A nanobody against a Cupriavidus NUDIX hydrolase

The starting design is a 117-residue nanobody that lies against a NUDIX hydrolase from Cupriavidus, using its framework as well as its CDR loops. The structures and binding outcomes here are all computed predictions, with no measured affinities behind them.

Target: MTIVKRSAGLVVMRQFGDQWCCLVLRAYRNWDFPKGQPEPGEELLQAALRETKETGLSVPELPWGEDYRETEPYSKGKVVRLYIALSRQGDVTLPVSAEFGRPEHHEFRWVPLDRAQELLPPRFWPMLGWAQAGGAGAG

Starting binder: EVQLVESGGGLVQPGGSLTLSCAASGFAIFTYSWAWYRQAPGKKRELVAYISTDGITFYMKSVKGRFTISRDNAKNSVYLQMNSLRAEDTAVYYCAAMRFGSWPKYWGQGTLVTVSS

Structure prediction before any mutation:
């Protein structure tokens, strides 16, 4: 399968009480991580950080560095690369798209990692497993 | 000058315990998040444990319940208590400090932990 489009995003994790949650965003009926395509000359990690910053979160900590996982190709060659980050902030804003004049996402949630599978499409489930393991495993 | 010095590594039998220490000089540790990493021969370095400035902790799955990260701001030190050690915990352990949207800025030189009969 030919890869036509690669986006980059973060599994942004934050602790709420005794529970680790990840940030998910909803557009219509679809839940997603903060992500987007790189701008010209932009590295994928930089794109992931920029897209996350647009949610109002300051630059999160990256204890896993540049380690990542990618989805299998889907939707005629799309791939998403995900990194893991930690955030101490929970306040999120949903930016208005300059291109469309309206928010790209309608809702955000901080969802426990063991429940995020209920919202996210199957292509992201291996990355949830990776985050739940603390970034460990075959990598 | 900033320095991180790990100590407390050594040879221990399976099931045993060790306490790793990371003494920081040249800055106050309370403004940084801290982590312990480990690297076994032929493997990638991996995050073992993390502690934020607020005391929030994170552990890799294989060590959760056995290892405890802590900090003592008065002694400018960070610790890793390792209990119920297993052969697969054998590695060089590094402490590291991070702040501010980044990969860790300061690293120690590492301390070797060997778990063997």
């Amino acid at each position: 399968m030919t890869i036509v489009k690669r986006s980059a995003g973060l599994v942004v994790m934050r602790q709420f009480g005794d529970q680790w949650c990840c940030l998910v965003l909803r557009a219509y009926r679809n839940w997603d991580f903060p992500k987007g395509q790189p701008e010209p000359g932009e590295e994928l990690l930089q794109a992931a950080l920029r897209e996350t910053k647009e949610t109002g979160l300051s630059v999160p900590e990256l204890p896993w560095g540049e380690d990542y996982r990618e989805t299998e190709p889907y939707s005629k060659g799309k791939v998403v690369r995900l990194y893991i980050a930690l955030s101490r902030q929970g306040d999120v804003t949903l930016p208005v798209s300059a291109e469309f004049g309206r928010p790209e996402h309608h809702e955000f949630r901080w969802v426990p990692l063991d429940r995020a599978q209920e919202l996210l499409p199957p292509r992201f489930w291996p990355m949830l497993g990776w985050a739940q393991a603390g970034g460990a495993g075959a990598g | 000058e900033v320095q991180l010095v790990e100590s407390g590594g050594g040879l221990v039998q399976p099931g045993g315990s060790l306490t790793l220490s990371c003494a920081a000089s040249g800055f106050a540790i309370f403004t940084y998040s801290w982590a312990w990493y480990r690297q076994a021969p032929g493997k990638k370095r991996e995050l073992v444990a993390y502690i934020s400035t607020d005391g929030i902790t994170f552990y890799m799955k294989s060590v959760k319940g056995r290892f405890t990260i802590s900090r003592d701001n008065a002694k400018n030190s960070v610790y890793l208590q390792m209990n119920s050690l297993r052969a697969e915990d054998t590695a060089v352990y590094y402490c590291a400090a991070m702040r501010f949207g980044s990969w860790p800025k300061y690293w120690g030189q590492g301390t070797l932990v060997t778990v063997s009969s």

Numbering is sequential along each chain, not by an antibody scheme. The site centres on the target loop from V59 to G65. Binder S33 and Y50 hydrogen-bond to target E61, while binder Y37, L47, Y50, M98 and W103 gather around target P63. From CDR2, T53 hydrogen-bonds to target R88, and I56 and F58 cover a patch around target W20. Binder K61 and G101 make backbone hydrogen bonds to target A133 and V59, respectively. Each design is compared with the best so far, called the reference, beginning with this one.

1. For W103T, the prediction is weaker binding than the reference. The CDR3 tryptophan lies across target P63, W64 and G65, and with threonine the binder has no reliable placement. A small polar side chain probably replaces that broad ring poorly. W103 stays.

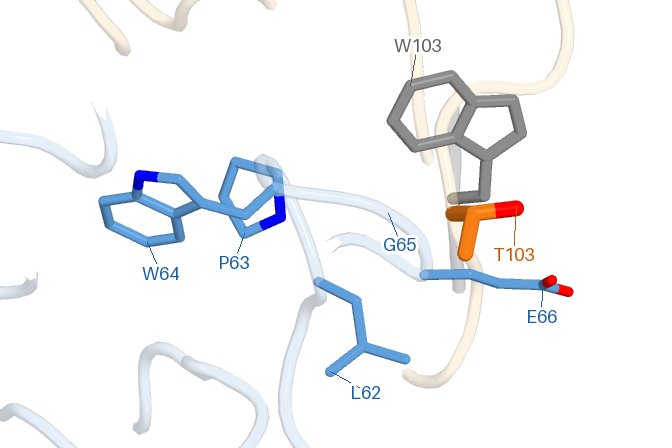
W103T beside target L62, P63, W64, G65 and E66, with the old side chain gray, the new one orange and target residues blue. The close-ups each come from a single predicted structure, whose polar contacts are dashed; a bond that most other predictions lack is treated as absent in the text.

2. With F100L+W103P in place, the binder is predicted to bind better. L100 rests against target V59 and E61, which phenylalanine only grazes, while P103 keeps just the G65 contact. CDR2 adjusts too: D54 gains a salt bridge to target R88, I56 trades target Q15 and W20 for R88, and F58 reaches target L86. Leucine may fit more closely and proline may stiffen CDR3, but neither can be credited alone. This design becomes the reference.

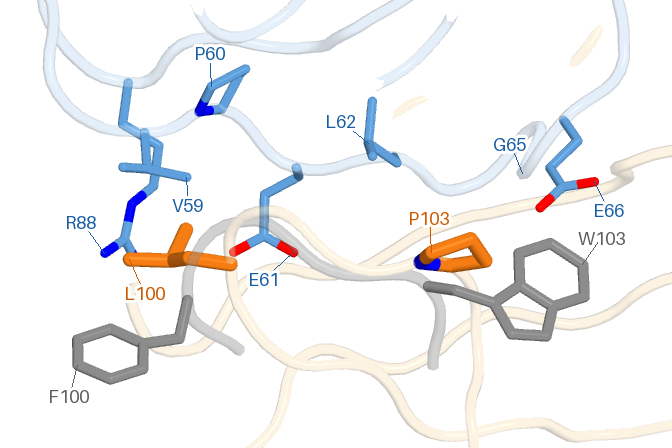
F100L+W103P with target V59, P60, E61, L62, G65, E66 and R88.

3. The A28S design looks like a wash in the prediction. Neither alanine nor serine at this CDR1 position keeps contact with the target, so the added hydroxyl presumably has nothing to offer the interface. The edit is not kept.

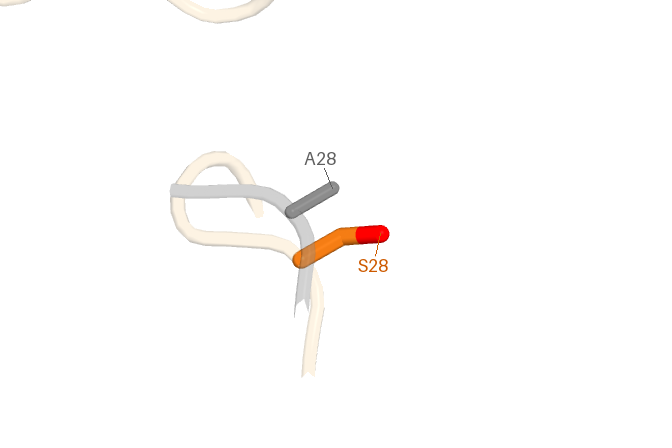
A28S, with no target residue close enough to draw.

4. D54Q is predicted to weaken binding sharply. In the reference, this CDR2 aspartate lies against target R88 and forms a salt bridge with it; the glutamine design has no dependable pose. Glutamine is longer and neutral, so losing the charge pair is a likely cause.

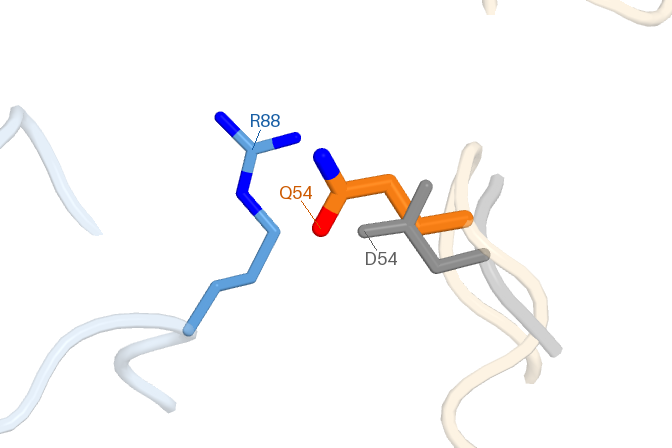
D54Q beside target R88.

5. With P103K, the binder is expected to bind far worse. Proline sits against target G65, whereas the lysine design cannot be placed with confidence. A flexible, charged chain may be costly to hold against this stretch of backbone, even with target E66 nearby.

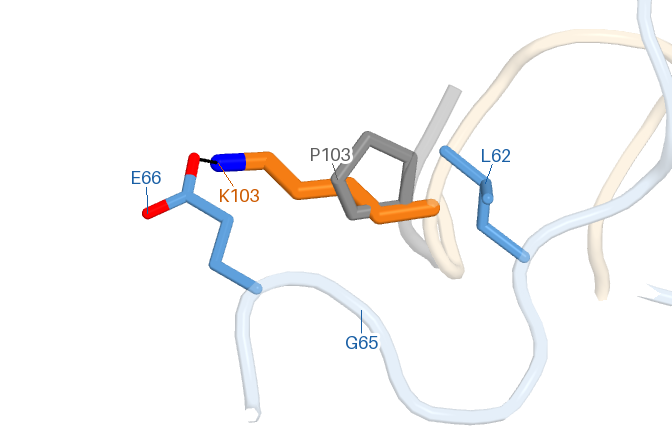
P103K with target L62, G65 and E66.

6. Y50K looks like a large step backward in predicted binding. The CDR2 tyrosine nestles among target E61, P63 and L86, and no convincing complex emerges with lysine. Lysine could in principle pair with the glutamate, but it offers no flat face to the proline and leucine, which may matter more.

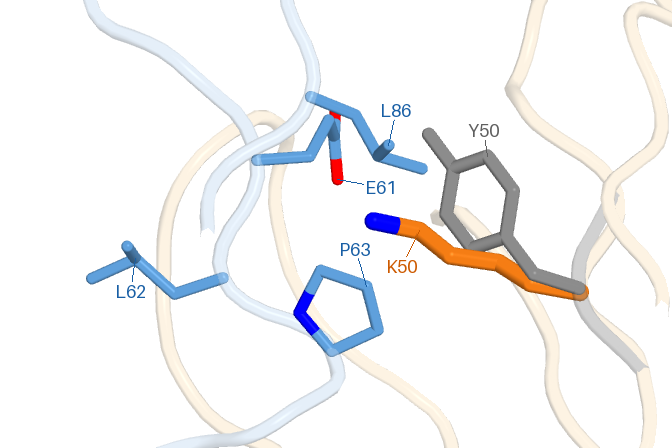
Y50K, laid onto the earlier design's pose, with target E61, L62, P63 and L86.

7. For F58S, computed binding is weaker than the reference. This CDR2 phenylalanine spans target M13, W20, W64, L86 and G134, while serine retains only W20. Binder Y50 also loses target P63, and binder I56 loses target R88. The backbone of binder Y59 gains hydrogen bonds to target Q15 and W20, and binder K64 meets target D18, but these apparently do not repay uncovering a hydrophobic patch.

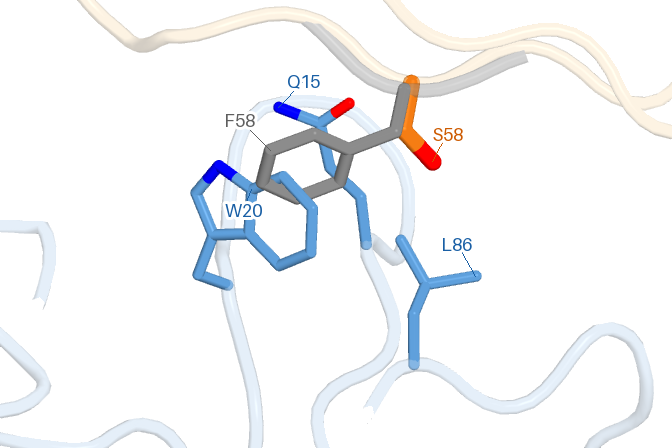
F58S, with the old binder laid onto the new pose, beside target Q15, W20 and L86.

8. With P103I in place, predicted binding is about the same. Isoleucine keeps target G65 and adds L62, which also gains a backbone hydrogen bond with binder S102. Binder I56 moves from target R88 to W20, and binder F58 loses target L86. The proline ring thus seems dispensable: set beside threonine and lysine, this suggests a preference for nonpolar side chains. The reference keeps P103.

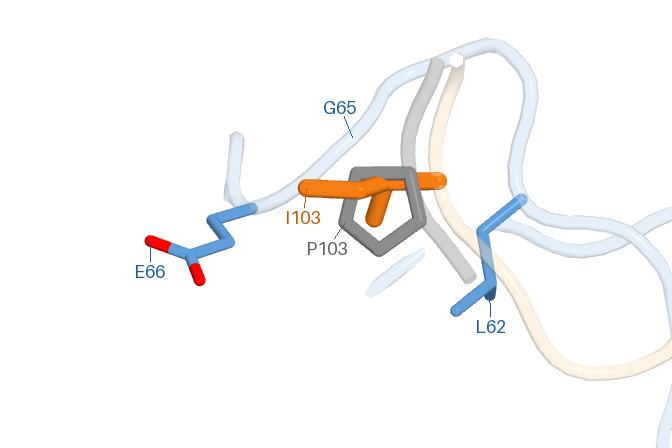
P103I with target L62, G65 and E66.

9. S33N looks like a step backward in the model. The CDR1 serine hydrogen-bonds to target E61, which asparagine hardly reaches, and the hydrogen bond from binder T53 to target R88 disappears as well. Both side chains are polar, so the trouble is probably the size and geometry of the amide.

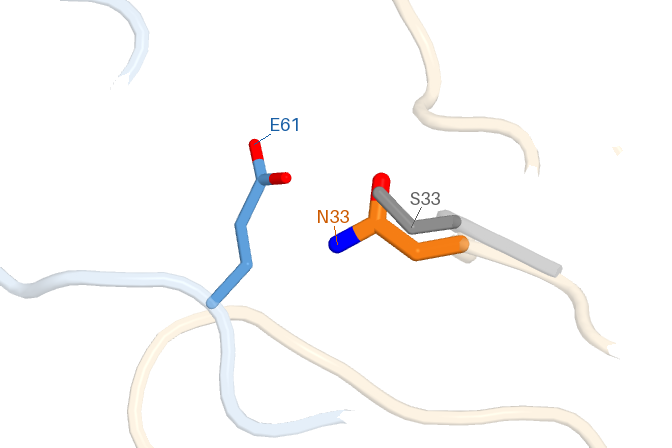
S33N beside target E61.

10. The prediction for D54F is much weaker binding. Phenylalanine cannot form the salt bridge to target R88, and the binder's placement becomes uncertain. Aromatic rings can stack on arginine, but this result and the glutamine one both point to a need for a short, negatively charged side chain.

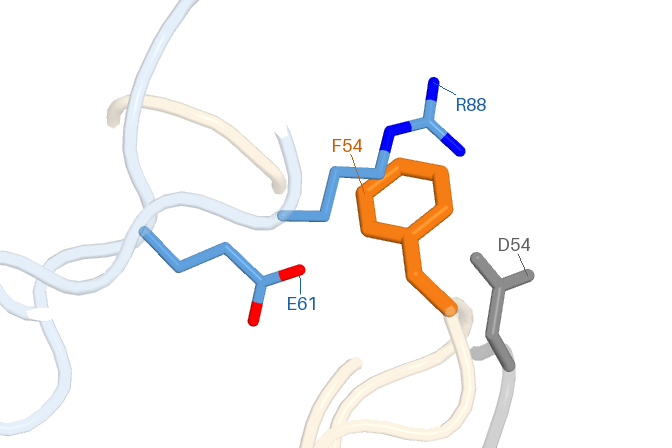
D54F with target E61 and R88.

11. With L100I+G101F, the binder is predicted to bind far worse. In the reference, binder L100 touches target V59 and E61, and binder G101 shares a backbone hydrogen bond with target P60. The edited design finds no trustworthy pose. A ring in place of glycine could obstruct that close approach, or the branched isoleucine could fit badly; the effects cannot be separated.

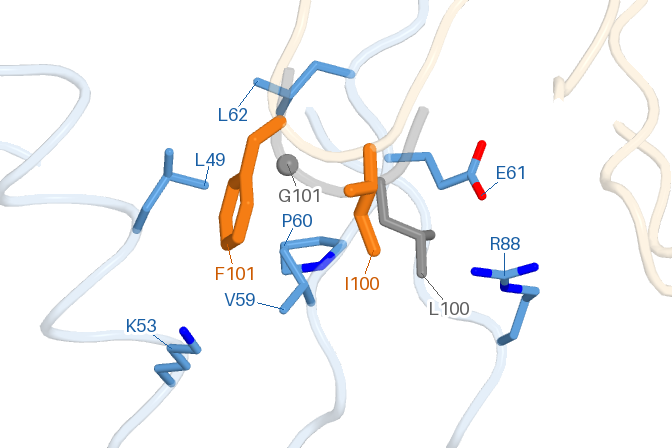
L100I+G101F with target L49, K53, V59, P60, E61, L62 and R88.

12. L100R comes out roughly even in predicted binding. Arginine keeps the contacts with target V59 and E61, presumably through its aliphatic stem. It also brings a positive charge near target R88, which loses its contact with binder I56, yet no clear net penalty appears. L100 stays.

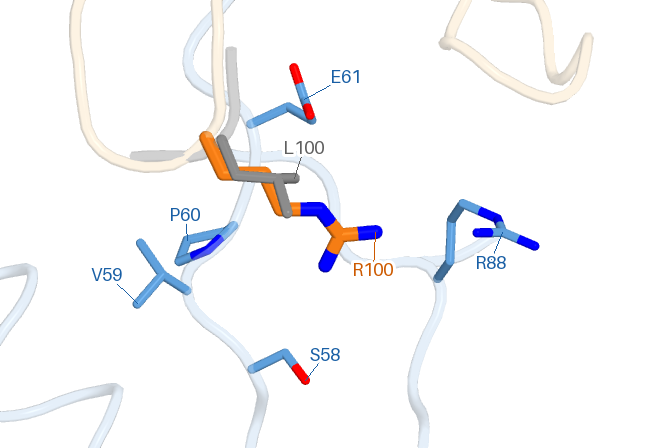
L100R with target S58, V59, P60, E61 and R88.

13. For R99Q+S102R, computed binding is essentially unchanged. Binder position 99 gives up a glancing contact with target E61, and position 102 only brushes target L62 with either residue. These CDR3 side chains seem peripheral, and neither edit is carried forward.

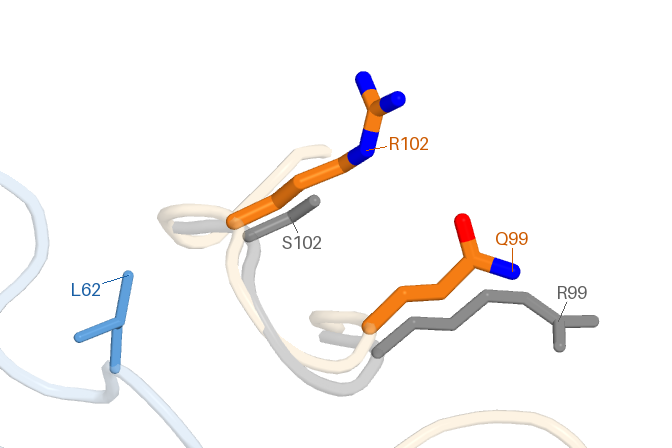
R99Q+S102R near target L62.

14. With P104L in place, the binder is expected to bind worse. Proline only skims target L62, P63 and G65, and leucine makes no lasting contact. Farther off, binder I56 loses target R88 and binder F58 loses target L86. This proline may serve mainly to shape the end of CDR3, and so to seat the binder.

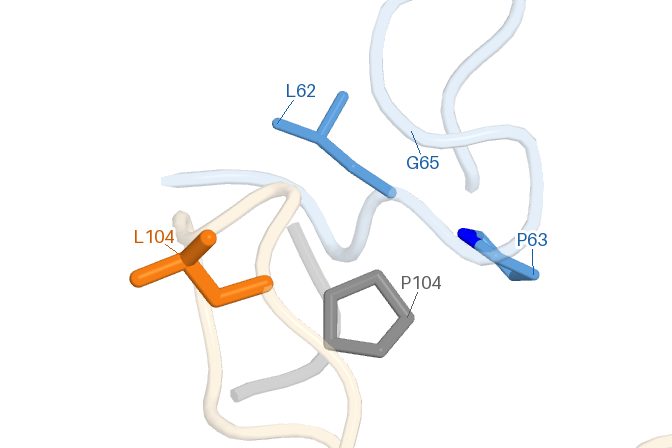
P104L with target L62, P63 and G65.

15. Honestly, Y50L+T53P looks like a major setback in the prediction. The edits remove the ring that meets target E61, P63 and L86, along with the threonine that hydrogen-bonds to target R88, and no reliable pose remains. Proline might also distort CDR2, though either edit could be responsible.

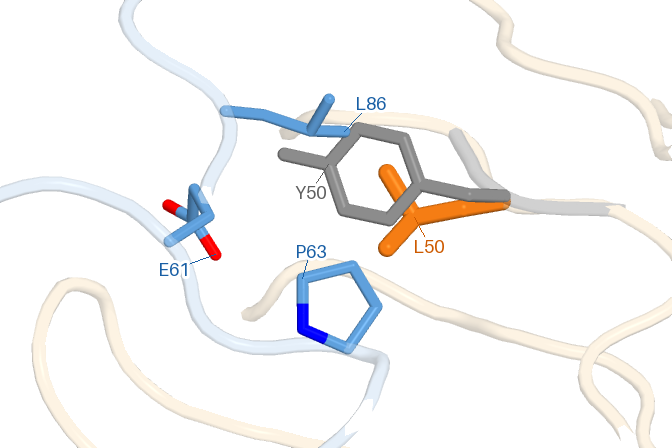
Y50L, with the variant laid onto the earlier design's pose, beside target E61, P63 and L86.

16. For W34M, predicted binding improves on the reference. Neither residue at this CDR1 position holds a contact with the target, so direct contacts do not explain it. Elsewhere, binder K44 gains a salt bridge to target D67, binder S52 meets target R88 and binder I56 regains target W20, while binder F58 leaves target L86. This position usually points into a nanobody's core, so the effect may come from internal repacking. This design becomes the reference.

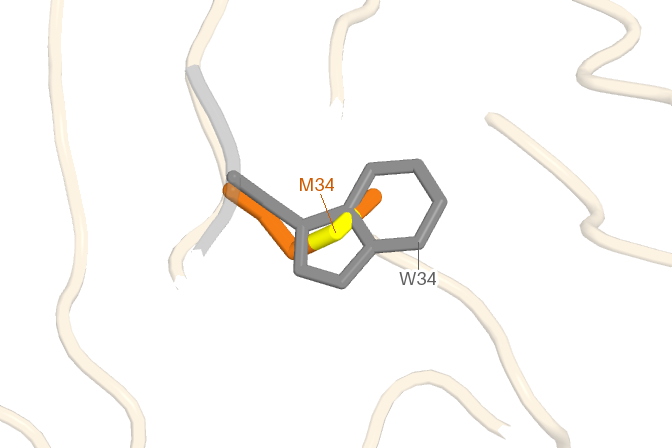
W34M, with no target residue near enough to draw.

17. With M98I in place, the binder is predicted to bind far better. Methionine at this CDR3 position contacts target P63, whereas isoleucine contacts both E61 and P63. Binder I56 recovers target Q15 and binder P103 adds target E66, though binder L100 lets go of E61. The branched, less flexible side chain plausibly gives the target loop a firmer surface to rest on. The edit is kept.

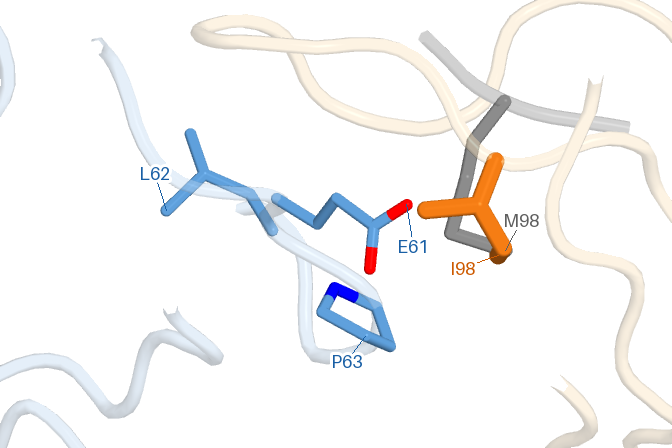
M98I with target E61, L62 and P63.

The best design of the series carries W34M+M98I+F100L+W103P. Its predicted binding is far better than that of the start, and its interface is modelled with confidence.

Final binder: EVQLVESGGGLVQPGGSLTLSCAASGFAIFTYSMAWYRQAPGKKRELVAYISTDGITFYMKSVKGRFTISRDNAKNSVYLQMNSLRAEDTAVYYCAAIRLGSPPKYWGQGTLVTVSS

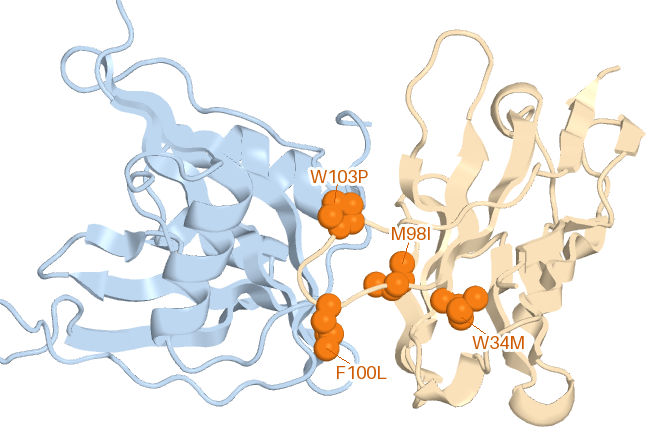
The whole final complex, with the target pale blue, the binder pale orange and side chains that differ from the start as orange spheres.

The predictions favor a binder that cradles target P63 with aromatic and aliphatic side chains, here Y37, L47, Y50 and I98, while offering target E61 hydrogen bonds from the small S33 and from Y50. The patch of target M13, W20 and W64 suits a large hydrophobic residue at binder 58, with I56 alongside. Near target R88 they favor binder T53 and D54, although the aspartate's salt bridge is not among the final contacts. At the edges, binder K44 pairs with target D67 and binder K61 holds the backbone of target A133.

In CDR3, the favored arrangement is leucine or arginine at 100, glycine at 101 against the target backbone, a nonpolar proline or isoleucine at 103, and proline at 104. Away from the interface, methionine is preferred to tryptophan at binder 34, while 28, 99 and 102 tolerate the edits tried. The predictions argue against removing the rings at 50 or 58, enlarging S33, putting a larger neutral residue at 54, or placing threonine or lysine at 103. Bulk at 101 and proline at 53 also look risky, though each appears only alongside another edit.